Client: A methionine sits among the leucines of a helix on my target, a MarR family transcriptional regulator from Rhodospirillaceae. I have a 91-residue minibinder for that site.

Target: MPPPLPTTPVPALVLPQQRLLLQLVAMSGDIAVTHTAPSSILWRTLDECVAQRWVDRTEISPGVYKVTLRPRGRAIARAEEAGAPPGADT

Starting binder: GSKLSKEELKIALNFAKALKNNPAQAEIIFEVIANNPEKFVKIFEKFGISIKELIKILKKMLKAIPKDSKSVRKKLRRAIKAFEKLEKKLQ

The two are predicted to dock like this:
Amino acid sequence: MPPPLPTTPVPALVLPQQRLLLQLVAMSGDIAVTHTAPSSILWRTLDECVAQRWVDRTEISPGVYKVTLRPRGRAIARAEEAGAPPGADT
Amino acid sequence: GSKLSKEELKIALNFAKALKNNPAQAEIIFEVIANNPEKFVKIFEKFGISIKELIKILKKMLKAIPKDSKSVRKKLRRAIKAFEKLEKKLQ
Repeated sequence: MPPPLPTTPVPALVLPQQRLLLQLVAMSGDIAVTHTAPSSILWRTLDECVAQRWVDRTEISPGVYKVTLRPRGRAIARAEEAGAPPGADT
Repeated sequence: GSKLSKEELKIALNFAKALKNNPAQAEIIFEVIANNPEKFVKIFEKFGISIKELIKILKKMLKAIPKDSKSVRKKLRRAIKAFEKLEKKLQ
């Protein structure tokens, strides 16, 4: 009875700017983002995180969006960088 | 003084690394904090940085960023303005 799972490969990579954005939202709680330039690095990074379903983006007034973490986005923000040494340093 | 959790320290180190080494990531930080100054003032206070000190740090960064780095400088100026406005309110 569970819905069919997509069989897409799980992306192994979280880009540094994507992780940074997720960490900012995790630390501060929901953030506001103003859509002033569609080509800004913030807006493009946010688009990517929305597409991956790591965050939700909800328009709360014209041109202003509230960004909230989804569970996968929170897990990524709490996880260490994939290439970082595991919790202990050598 | 407030004590940072292990997770907060790790995130803070990532922010410092981004600000120091990666202009694209710095631009994201500046734009996010400019849009959310009240939330980020509280965070910087946990790191021992007052809003007054934060404004000074950001202004020093602005002087250090090359003049032709227009996008990151614009975002940094917006962040500085946002904290100056907030400082006036906290008066």

Consultant: That is target M27, near L20 and L24. All structures and binding effects here are computed, and only experiments could confirm them.

Client: Is binder change F40->Y bad news for binding?

Consultant: No, predicted binding rises, and this candidate becomes the baseline. The ring on binder helix 3 still lies against target L24 and S28, while its new hydroxyl allows hydrogen bonds to S28 and the L24 backbone.

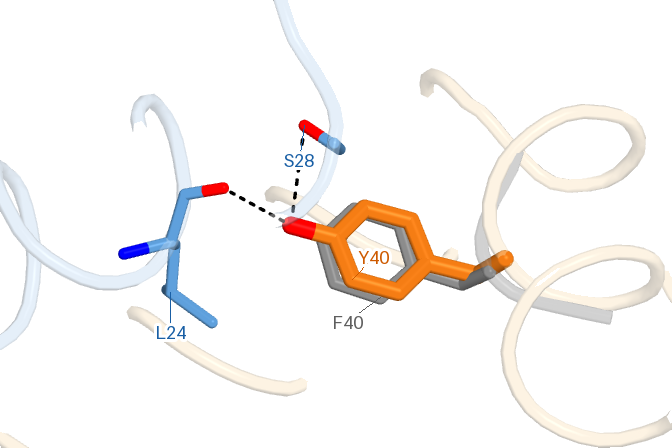
F40->Y beside target L24 and S28, with the old side chain gray, the new orange and target residues blue. Dashes in these pictures mark polar contacts in a single prediction; some don't hold up in repeat predictions, and the text doesn't count them.

Client: Do V32->M and N35->K strengthen or weaken the complex?

Consultant: Neither, as modelled, so the baseline stays. The binder sits differently: V32's packing against target L24, I31 and L42 is gone, and neither new helix 2 residue makes lasting contact.

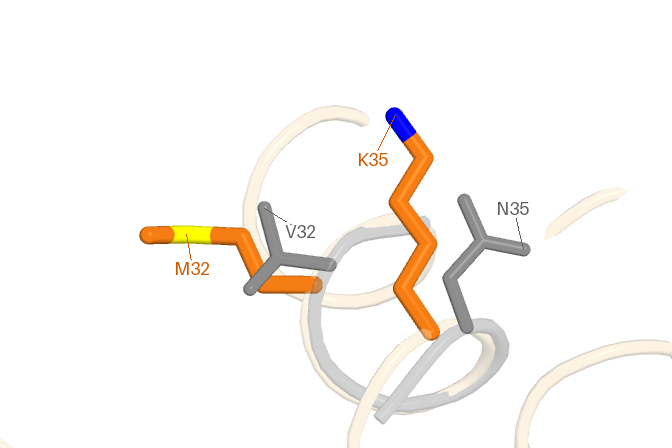
V32->M and N35->K, with the old binder overlaid on the new pose.

Client: Explain what N22->S, Q25->I and I43->N do.

Consultant: They severely impair predicted binding, leaving no reliable placement. Binder Q25 normally meets target Q17 and L20, and I43 covers target M27 and S28. Making 43 polar may hurt, but that change isn't isolated.

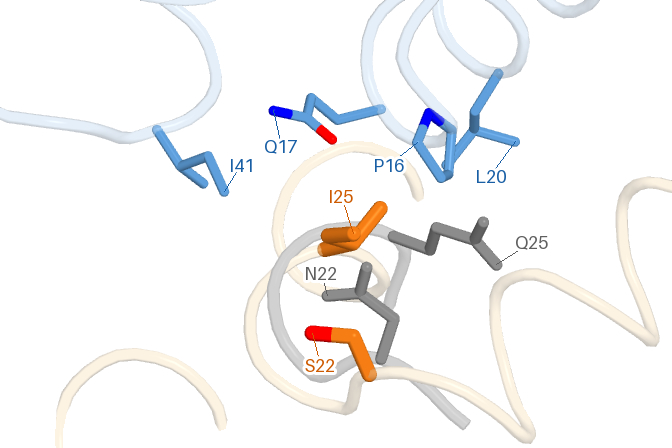
Q25->I and N22->S near target P16, Q17, L20 and I41.

Client: Any binding penalty from A24->L and I28->A?

Consultant: None predicted, and no bonus, so neither is kept. Both positions touch target I41 in the baseline, with I28 also reaching Q17, L20, L42 and T45. The candidate adopts another pose where neither stays in contact.

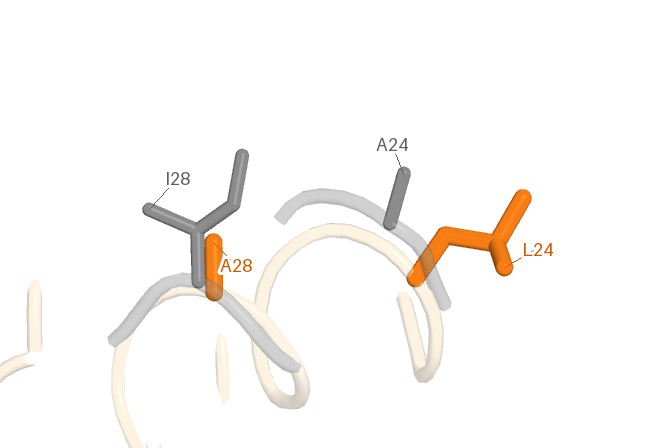
I28->A and A24->L, with the old binder overlaid on the new pose.

Client: Would F15->M, Q25->G and L76->G be a gain or a loss?

Consultant: A predicted gain, and all three join the baseline. M15 on binder helix 1 settles against target L24, where phenylalanine has no lasting contact. G25 only grazes target Q17 and L20, and position 76 stays off the interface.

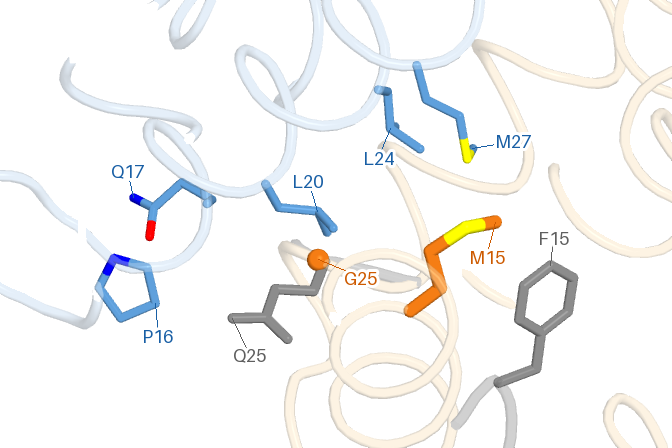
Q25->G and F15->M near target Q17, L20 and L24.

Client: Could N14->L and A24->E cost the binder some grip?

Consultant: Yes, the modelled grip loosens sharply. Leucine trades a hydrogen bond with target Q23 for packing on L20, Q23 and M27, while E24 still meets target I41. Binder K10's salt bridge to target E80 and Y40's backbone bond also disappear.

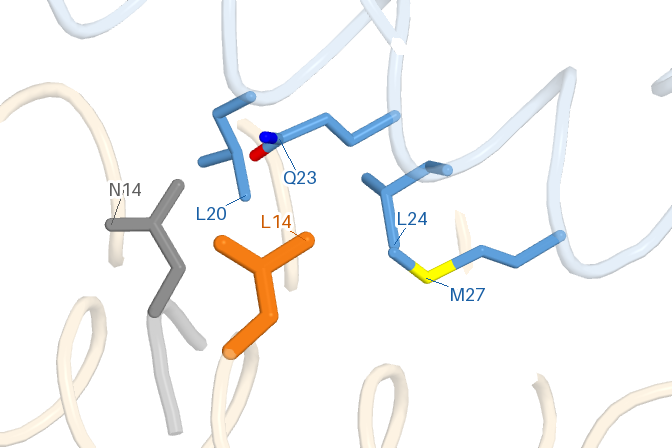
N14->L among target L20, Q23, L24 and M27.

Client: Is M15->F alone bad news?

Consultant: Yes, predicted binding suffers badly. Phenylalanine scarcely reaches target L24, and binder F47 loses target M27. Flexible methionine probably fits where a rigid ring cannot, and it stays.

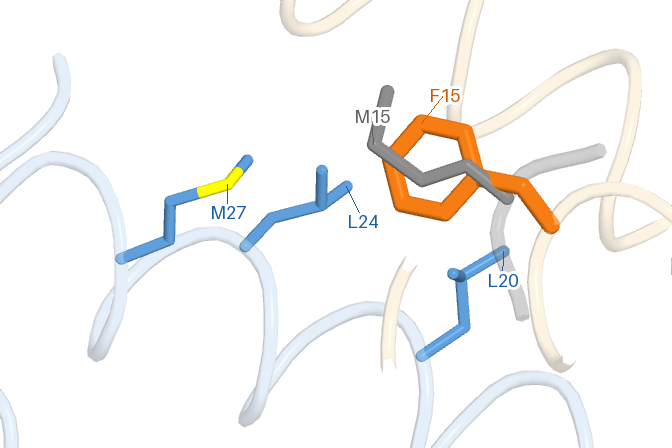
M15->F beside target L20, L24 and M27.

Client: Do I29->M and I43->L strengthen or weaken the complex?

Consultant: They weaken it in the prediction. Binder position 29 moves from target L20 to L24, L43 retains target M27 and S28, and binder N14 loses its bond to Q23. Shape may matter even among hydrophobic residues.

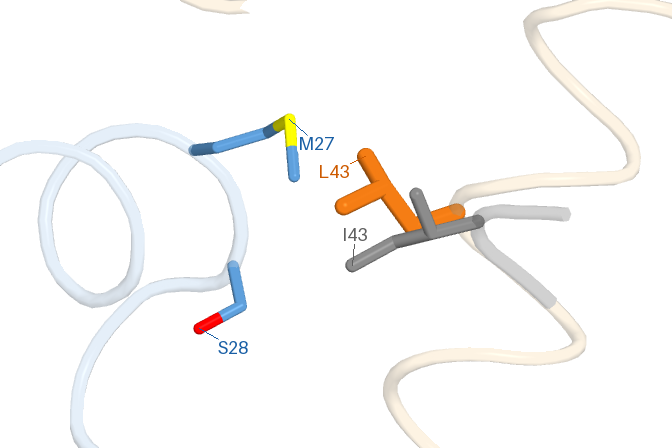
I43->L beside target M27 and S28.

Client: What do E31->D and K39->E do to binding?

Consultant: They greatly impair computed binding, and no dependable pose emerges. In the baseline, binder E31 touches target L42 and K39 hydrogen-bonds to target D30's backbone. Glutamate at 39 could be repelled by that aspartate.

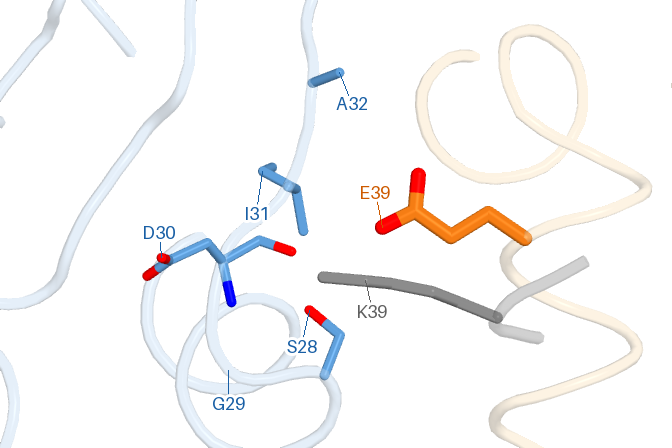
K39->E near target S28, G29 and D30.

Client: Any penalty from I29->V and Y40->F?

Consultant: Yes, a large predicted one. Valine still touches target L20, but phenylalanine forfeits the hydrogen bonds to target L24 and S28. That fits tyrosine's earlier benefit, though valine may contribute.

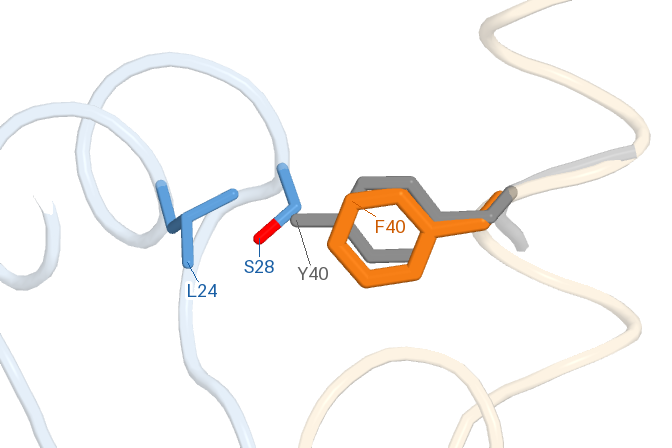
Y40->F by target L24 and S28, with the old binder overlaid on the new pose.

Client: Would N14->G and N36->D be a gain or a loss?

Consultant: A heavy predicted loss. Glycine cannot keep the bond to target Q23, and loop position 36 gives up target I31 and its bond to A32's backbone. Binder I11 also leaves target M27, and Y40 loses its backbone bond.

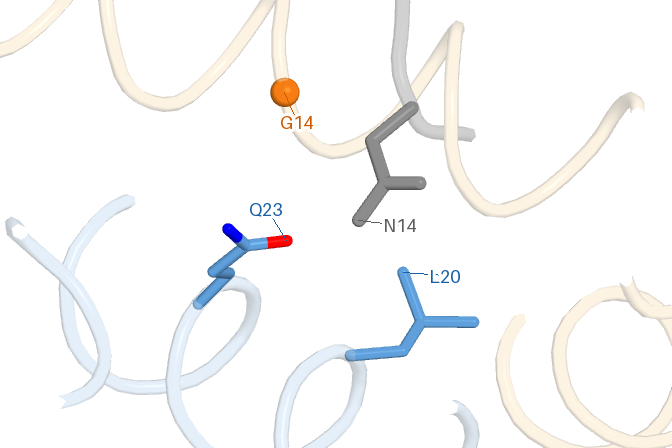
N14->G near target L20 and Q23.

Client: Could V32->D cost some grip?

Consultant: Yes, the expected grip loosens. The binder shifts, and aspartate makes none of valine's contacts with target L24, I31 and L42. Burying a charge in that greasy patch is probably too costly.

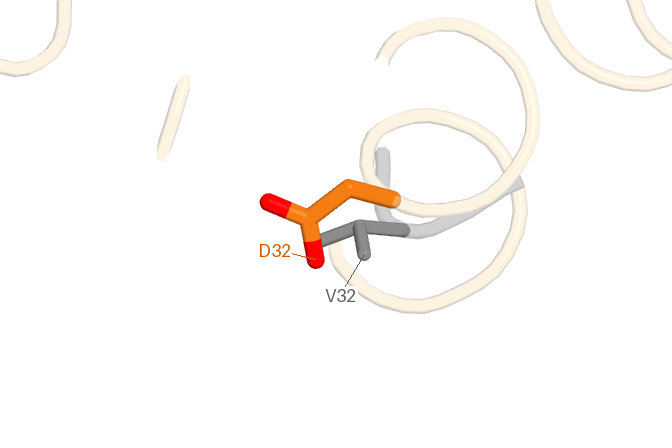
V32->D, with the old binder overlaid on the new pose.

Client: Frankly, are K10->R and E31->D bad news?

Consultant: No, predicted binding rises, and both enter the baseline. Lysine bonds to the backbones of target R78 and A79 and salt-bridges E80; arginine instead bonds to A77's backbone and rests against E80. Binder D31 keeps target L42, and N36 adds packing on target A32. Either change could be responsible, but K39->E now looks the likelier cause of the earlier loss.

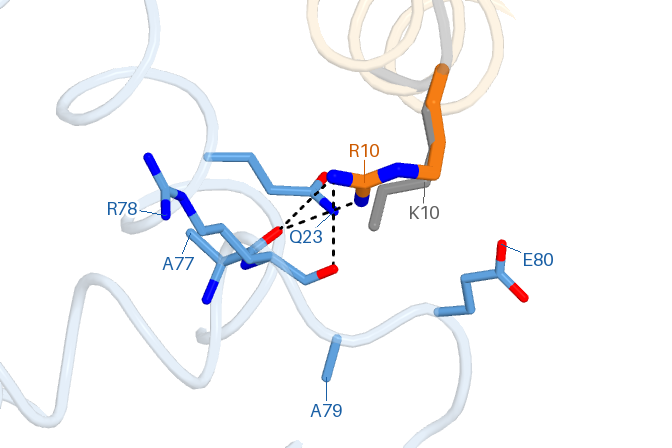
K10->R beside target A77, R78, A79 and E80.

Client: Do E7->D, I43->A and F47->Y strengthen or weaken the complex?

Consultant: They weaken the modelled complex greatly. The shorter D7 loses the salt bridge to target R78. Binder positions 43 and 47 still touch target M27, but M15 leaves target L24. New packing by binder Y40 and F44 apparently cannot compensate.

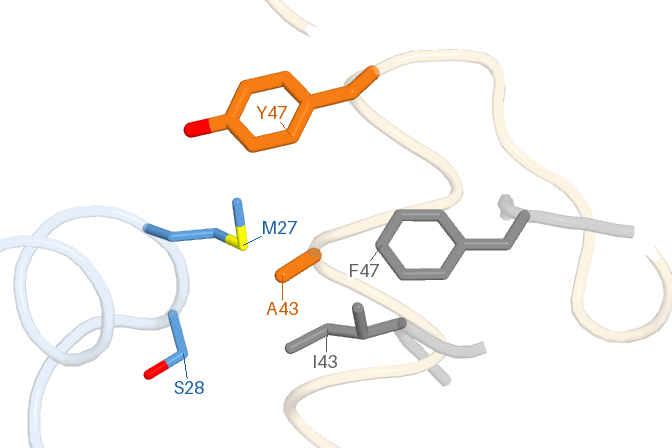
I43->A and F47->Y beside target M27 and S28.

Client: Explain what E27->M and N35->Q do.

Consultant: They strongly impair predicted binding. Binder position 27 still meets target I41, position 35's hydrogen bond moves to target T34's backbone, and N36 loses its packing on target A32. These modest shifts don't explain so large a drop.

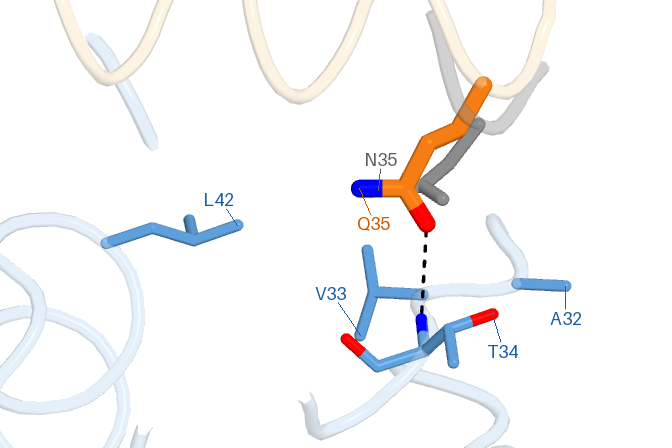
N35->Q near target A32, V33, T34 and L42.

Client: Any penalty from A24->D, I33->L and I65->L?

Consultant: Yes, a computed penalty. Binder D24 keeps target I41, and positions 33 and 65 remain outside the interface. Binder K39 even gains a salt bridge to target D30, so contacts leave the result unexplained.

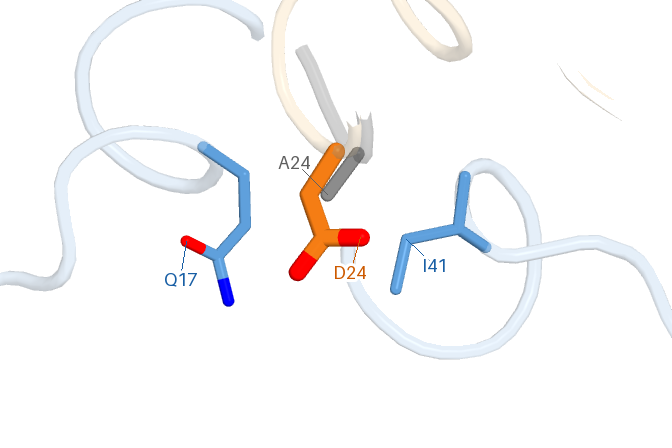
A24->D beside target Q17 and I41.

Client: Would G1->S with A24->D and I33->L be a gain or a loss?

Consultant: A predicted loss. Only D24 contacts the target, again at I41. Binder helix 1 gains packing, while N36 loses some on target A32. The two changes shared with the previous candidate are suspects, but can't be separated.

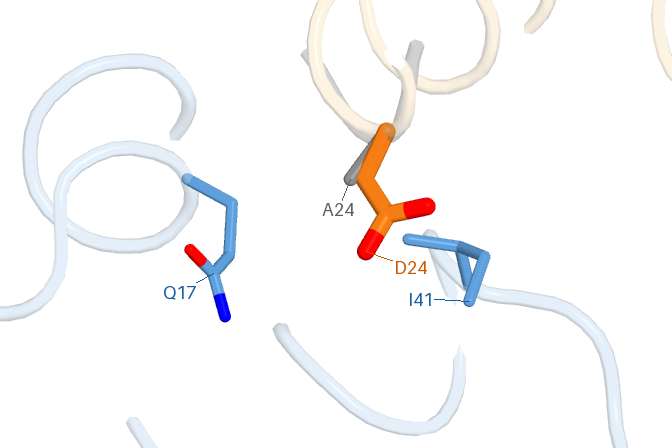
A24->D with target Q17 and I41.

Client: Which design comes out best?

Consultant: The baseline carrying K10->R, F15->M, Q25->G, E31->D, F40->Y and L76->G. It is predicted to bind far better than the start, with a confidently modelled interface.

Final binder: GSKLSKEELRIALNMAKALKNNPAGAEIIFDVIANNPEKYVKIFEKFGISIKELIKILKKMLKAIPKDSKSVRKKGRRAIKAFEKLEKKLQ

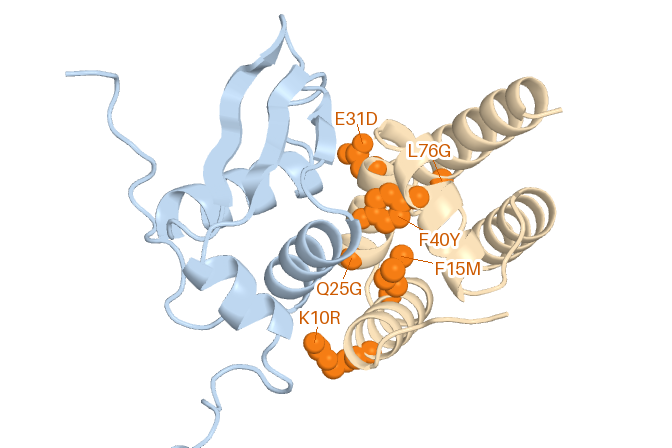
The final complex, with the target pale blue, the binder pale orange and side chains that differ from the start as orange spheres.

Client: So what does this target want from a binder?

Consultant: The predictions favor a hydrophobic center edged with hydrogen bonds. Single changes give the clearest evidence: flexible M15 against target L24, nonpolar V32 against target L24, I31 and L42, and Y40 bonding to target S28 and the L24 backbone. Binder I28 and I29 extend the packing over target L20, L21 and I41, while I11, I43 and F47 cover target M27.

At the rim, the favored design pairs binder E7 with target R78, R10 with A77, N14 with Q23, N35 with T34, N36 with A32 and K39 with D30, though support comes only from combined changes.

The predictions argue against phenylalanine at binder position 15 or 40 and aspartate at 32. More tentatively, avoid acids at 24, 36 and 39, and replacing N14, I29 or I43.